Scientist: A methionine on one of the target's helices lies against the binder, with a phenylalanine beside it and charged loops nearby. The target is an ABC-three component systems C-terminal domain-containing protein from an unclassified Mesorhizobium, possibly just one domain of it.

Its sequence is: MSQVAVLIEKLNAQIQSGEQVDSFIDALQMFVDHREDEEIVGLEDKLAYVGRSDEIKSALKKKELFQKKLMALEPFSSAQKIFAIFLSRIHEVFEAHIMHNGQALDRTSVECVVEEKIINPTIAEIDASVGSDHLLITHTLIKGMIFWLADRCWVRWH

The starting minibinder, 87 residues long, is: SNLSSWEIFFQKFNELDNSPDSDSDEVIEKKIEVAEEALEDGSVGAVTLANIIIKELENKGVSNPELKERLKKAKARYKEVYRRYRQ

Here is the predicted structure of the unmutated complex.
Amino acid sequence: MSQVAVLIEKLNAQIQSGEQVDSFIDALQMFVDHREDEEIVGLEDKLAYVGRSDEIKSALKKKELFQKKLMALEPFSSAQKIFAIFLSRIHEVFEAHIMHNGQALDRTSVECVVEEKIINPTIAEIDASVGSDHLLITHTLIKGMIFWLADRCWVRWH
Amino acid sequence: SNLSSWEIFFQKFNELDNSPDSDSDEVIEKKIEVAEEALEDGSVGAVTLANIIIKELENKGVSNPELKERLKKAKARYKEVYRRYRQ
Repeated sequence: MSQVAVLIEKLNAQIQSGEQVDSFIDALQMFVDHREDEEIVGLEDKLAYVGRSDEIKSALKKKELFQKKLMALEPFSSAQKIFAIFLSRIHEVFEAHIMHNGQALDRTSVECVVEEKIINPTIAEIDASVGSDHLLITHTLIKGMIFWLADRCWVRWH
Repeated sequence: SNLSSWEIFFQKFNELDNSPDSDSDEVIEKKIEVAEEALEDGSVGAVTLANIIIKELENKGVSNPELKERLKKAKARYKEVYRRYRQ
């Protein structure tokens, strides 16, 4: 059983029992705090910089969707751990395959990496689990996580 | 062939957290060891996990004085590594 599948079972149990963290746990502190060492700052400017201005409204909506889900599930320690894993995987894939000191990949190449190395594996892992009515991992939500990270300067397309 | 180092630390921690004696001094010591190893790795995922472990142990409270001091040192190390990401 994957680590995410185990955490989904625990999340379901925590929600059913009403078990919440007794004190604030900022499991995502690394990602919540903005990095300020990039020249292009913020989601809108990053998208415009790589010729993706057509995505800006959709990207902001998807980022907001993830932000709302994060806030709704914040009291459950298993949800914080699930998000920590997903955000860490996204960052690792972007760092290894997209964020280069050379010429930026074209849009189609970037989207292929995102689909093959982030979205498809994440959905497959969730589909092998019992799932959760309270955390539906969809293409839209995963894109929201990517845009949320980009807004905080953890990922970029250039 | 292998999981990334930070994914291995999550696997180890999850197994310890699911143990029936998860609150024993033996398991708490192993959780602190995972946090220490993760902080030595220093990757974003590993540092994030170390923060999770440290905060959860602080919230539950650690009564063993040796383990309490070890946890305090791990927290100090976390703050040092975290600051490097905030240059």

How do they fit together?

Colleague: All the structures and binding effects here are computed, and none is measured. That methionine is the target's M30, and the binder's third and fourth helices gather around it. The binder's first helix lies along the target's I85, S88 and R89.

Scientist: What happens to the binder with W6Q, N18Y and T48Y?

Colleague: It is expected to be a much weaker binder, with no reliable placement on the target. In the first helix, W6 packs against the target's I85, S88 and R89, and N18 hydrogen-bonds to the target's K10. Glutamine offers far less packing surface than tryptophan. Tyrosine may also be too bulky at third-helix position 48, where threonine already grazes the target. The start remains the working design.

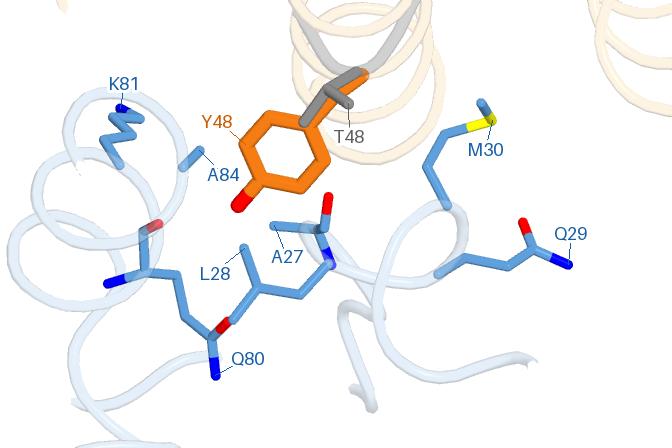
T48Y near the target's A27, M30 and A84, laid onto the earlier pose, with the old side chain gray, the new one orange and target residues blue. Dashes in these pictures mark polar contacts in a single prediction; some don't hold up in repeat predictions, and the text doesn't count them.

Scientist: How about F10E, I52V and R86K?

Colleague: The modelled interaction gets far weaker, and the pose is uncertain. The binder's F10 rests on the target's I85, a greasy neighbor that probably suits glutamate poorly. Valine shortens the binder's I52, which packs against the target's A27 and K81. Lysine keeps the charge of R86, near the binder's end, but has fewer hydrogen-bond donors for the target's loop at H34. Any of these could contribute.

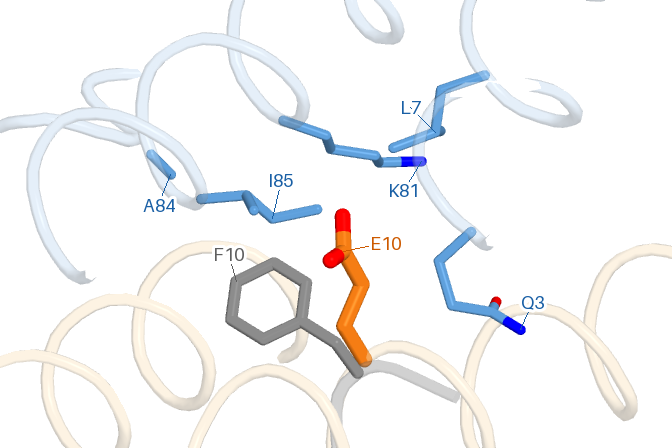
F10E laid onto the earlier pose, near the target's K81, A84 and I85.

Scientist: And E7A with N51S and Y85Q?

Colleague: This candidate is a much poorer predicted binder, again without a dependable pose. Alanine cannot make the salt bridge from the binder's E7 to the target's R89. Serine may fall short of the target's D26 backbone, to which N51 hydrogen-bonds. In the fourth helix, glutamine replaces a ring lying on the target's M30 with a polar amide.

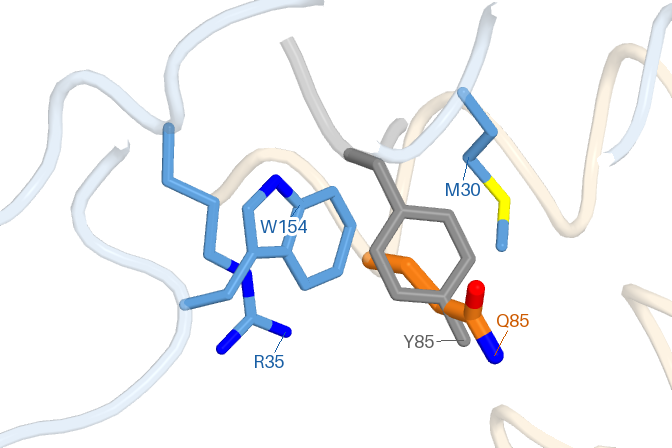
Y85Q with the target's M30, R35 and W154.

Scientist: What do E7M, Q11F and N51I do?

Colleague: They make the modelled interaction far weaker and leave no trustworthy pose. Neither methionine nor isoleucine can supply the polar links to the target's R89 and D26. The binder's Q11, which packs against the target's Q3, also becomes a large ring. Extra hydrophobic surface seems not to compensate here.

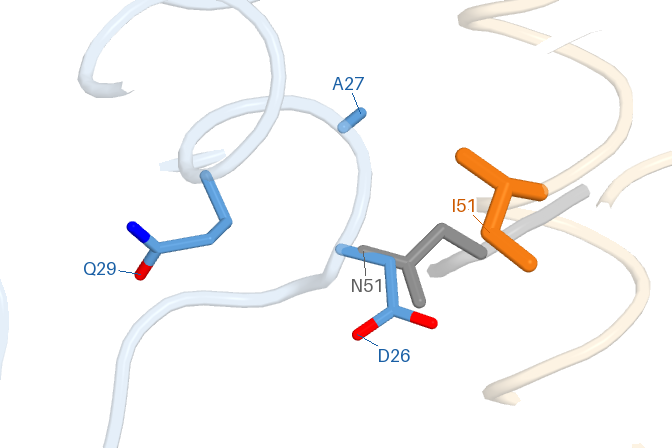
N51I beside the target's D26, A27 and Q29.

Scientist: And N51A alone?

Colleague: That is a poorer predicted binder. The hydrogen bond to the target's D26 backbone goes, and alanine only brushes the target's A27. The binder's T48 settles against the target's A84, while its Y78 loses a hydrogen bond to the target's Q29. This isolated change suggests that the asparagine's amide matters, which also fits the serine and isoleucine candidates. The working design is still the start.

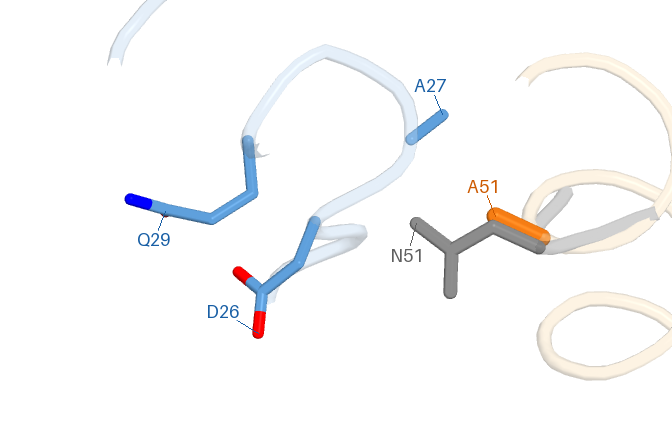
N51A next to the target's D26, A27 and Q29.

Scientist: Where do E7D, E56D and R86N lead?

Colleague: To a far poorer predicted binder. All three shorten a side chain. The binder's D7 still pairs with the target's R89, but its third-helix D56 loses both the salt bridge to the target's K81 and the packing on I25. Its N86 hardly reaches the target's D33 and H34, and its W6 loses contact with the target's R89 and E92. At position 56, reach appears to matter as well as charge.

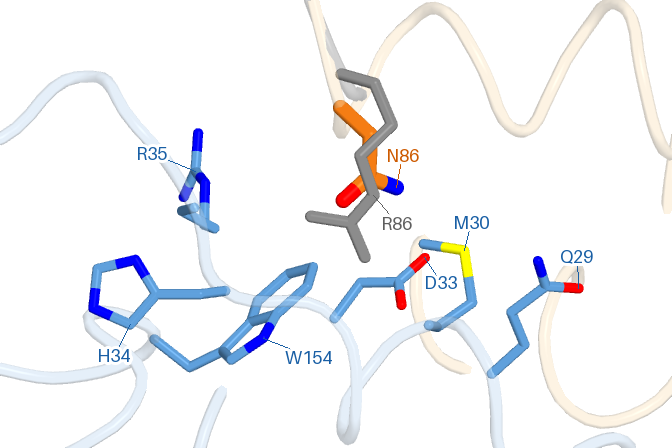
R86N with the target's D33, H34, R35 and W154.

Scientist: Suppose E7D comes with F13L and Y82F.

Colleague: The modelled interaction gets weaker. This time the binder's D7 only skims the target's R89. Its F82 still packs on the target's Q29 and M30 but lacks the hydroxyl that bonded to D33, although the binder's R86 gains a salt bridge there. Position 13 just grazes the target's K81 either way. The lost polar links are plausible causes, and these changes are dropped.

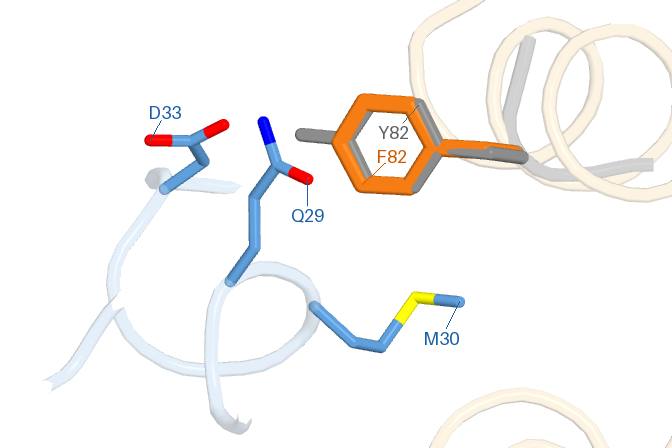
Y82F against the target's Q29, M30 and D33.

Scientist: What about Y85L?

Colleague: The candidate is expected to be a stronger binder, and it becomes the working design. Leucine keeps the packing on the target's M30, and its backbone now hydrogen-bonds to the target's R35. The binder's R86 gains a backbone hydrogen bond with the target's E36 and packs on W154. Meanwhile the binder's V44 leaves that tryptophan, and its Y78 loses the bond to Q29. A compact hydrophobic side chain may let the binder's tip sit closer to the loop.

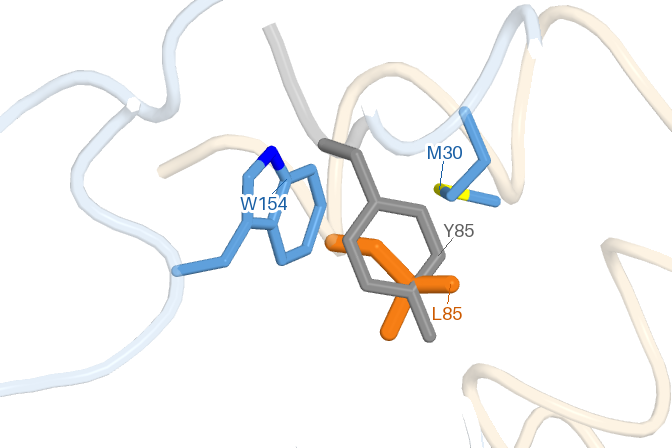
Y85L with the target's M30 and W154.

Scientist: From there, what do I52L, E56L and R86E do?

Colleague: The modelled interaction gets much weaker, and no pose can be trusted. The binder's R86 forms a salt bridge with the target's E36 and lies on D33, so glutamate would face like charges. Leucine at 56 cannot pair with the target's K81, and leucine at 52 reshapes the surface against the target's A27. The working design keeps only Y85L.

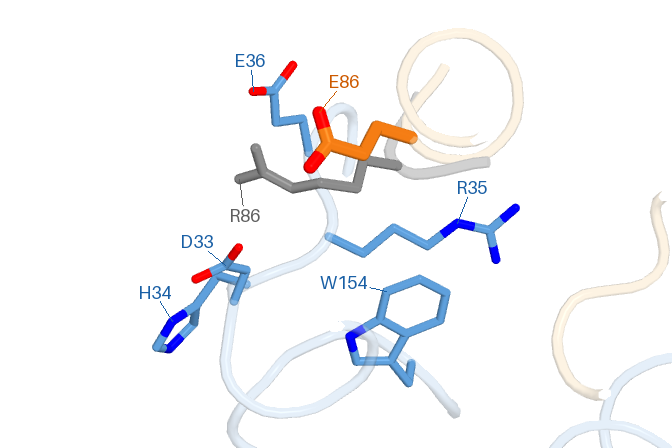
R86E laid onto the earlier pose, near the target's D33, H34, E36 and W154.

Scientist: And V47L, in the third helix?

Colleague: It is expected to be a weaker binder, so valine stays. Both side chains pack on the target's M30. The binder's T48 gains packing on the target's A84, and its L85 replaces R86 against the target's W154. The larger leucine may nudge the helices, but the contacts give no clear reason.

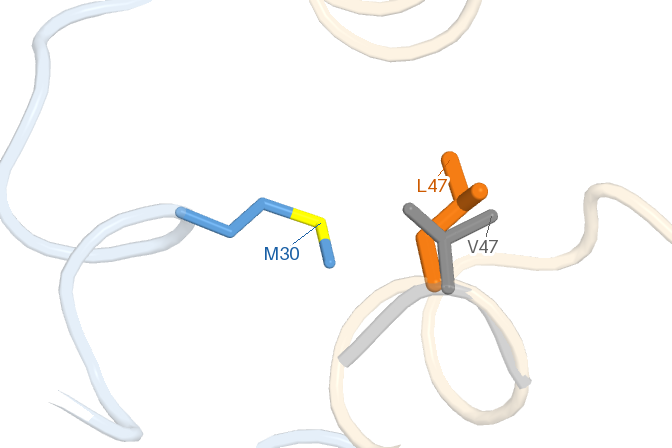
V47L beside the target's M30.

Scientist: How does N14L fare with L49H and V81A?

Colleague: That is a better predicted binder, and all three changes enter the working design. In the first helix, N14's hydrogen bond to the target's Q3 gives way to leucine packing on both Q3 and L7, a natural hydrophobic partner. The binder's H49 lightly touches the target's A84, I85 and S88, while its position 81 stays clear of the target. The binder's F10 gains packing on the target's K81 and its V44 returns to W154, though its K55 loses a salt bridge to D26. The leucine is a plausible contributor, but nothing isolates it.

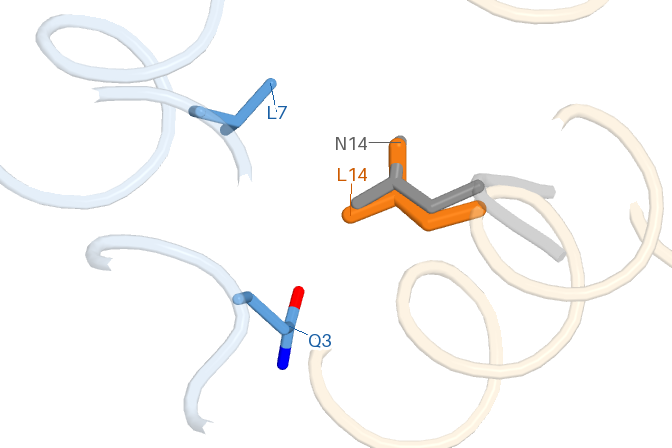
N14L with the target's Q3 and L7.

Scientist: What follows from F10R, Y82F and R86S?

Colleague: A much poorer predicted binder, whose placement is unresolved. Arginine at the binder's position 10 would bring positive charge to the target's I85 and K81. The other changes remove the hydroxyl that bonds to the target's D33 and the charge that pairs with E36. None is kept.

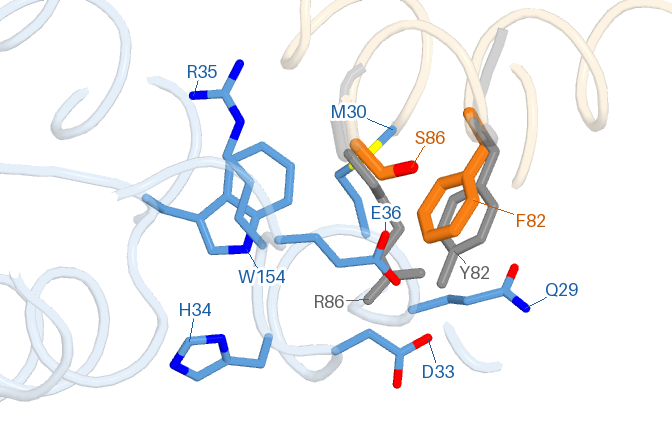
R86S and Y82F laid onto the earlier pose, near the target's M30, D33, H34 and E36.

Scientist: And K31M, T48V and K72E?

Colleague: The modelled interaction gets stronger, and this becomes the working design. The binder's T48 only grazes the target, whereas valine packs on the target's M30 and F31. It swaps a hydroxyl for a methyl at nearly the same size, which may suit a hydrophobic space too tight for tyrosine. The binder's R86 loses its packing on the target's W154. Binder positions 31 and 72 make no lasting contact, though they could act through the fold or overall charge.

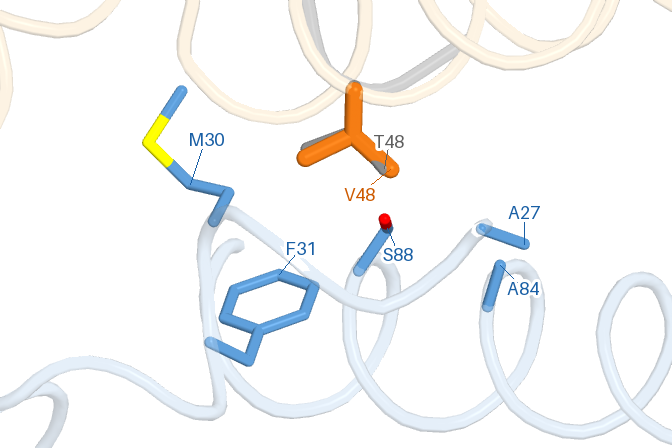
T48V among the target's A27, M30, F31, A84 and S88.

Scientist: What about E7K, L14I and E56K?

Colleague: The candidate is expected to be a far weaker binder, with no credible pose, so it is set aside. The binder's E7 and E56 pair with the target's R89 and K81, and lysines would probably be repelled, even though E7 also lies near the target's negative E92. Isoleucine branches closer to the backbone than leucine and may fit the target's Q3 and L7 differently.

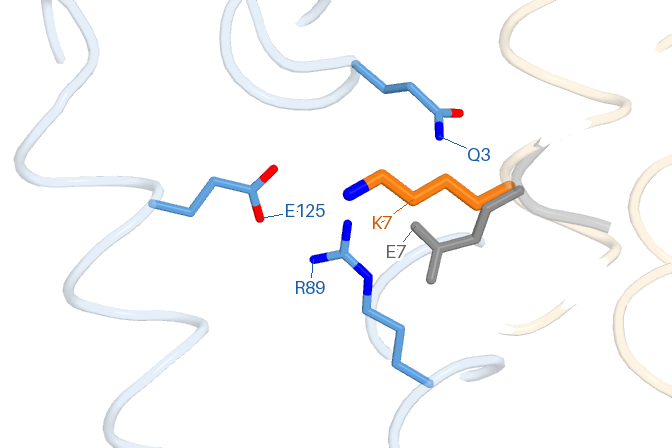
E7K laid onto the earlier pose, near the target's Q3, R89 and E125.

Scientist: And F10Q, N59H and L85Y?

Colleague: The modelled interaction gets much weaker, and the binder finds no convincing position. Glutamine removes the ring that covers the target's K81 and I85. Tyrosine at 85 undoes a change that helped by itself, perhaps disturbing the backbone bond to the target's R35. The binder's N59 only skirts the target's S23 and I25, so the histidine's part is unclear. The working design stands.

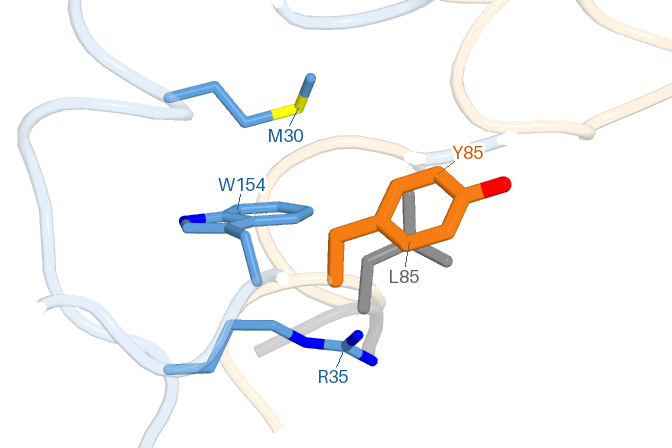
L85Y with the target's M30, R35 and W154.

Scientist: Which design comes out best overall?

Colleague: The one carrying N14L, K31M, T48V, L49H, K72E, V81A and Y85L. It is a far better predicted binder than the start, with a confidently modelled interface.

Its sequence is: SNLSSWEIFFQKFLELDNSPDSDSDEVIEKMIEVAEEALEDGSVGAVVHANIIIKELENKGVSNPELKERLEKAKARYKEAYRRLRQ

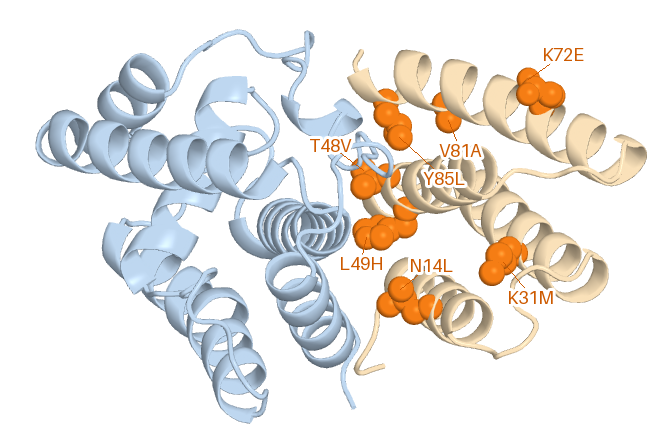
The final complex, with the target pale blue, the binder pale orange and the side chains that differ from the start as orange spheres.

Scientist: So what does this target want from a binder?

Colleague: The predictions favor compact hydrophobic side chains around the target's M30 and F31, supplied by the binder's V44, V47, V48 and L85, with I52 against the target's A27. They favor the binder's W6 and F10 over the target's I85, and its L14 against the target's L7.

Around that packing, they favor polar groups with enough reach. The binder's E7 and E56 meet the target's R89 and K81, its N51 bonds to the D26 backbone, its Y82 bonds to D33, and its R86 engages the loop from D33 to E36.

They disfavor extra bulk at binder positions 47, 48 and 85, polar replacements for the first helix's W6 and F10, and shortening, neutralizing or reversing the charged partners. The clearest evidence concerns positions 47, 51 and 85, each changed alone. The rest is inferred from contacts and from changes made together.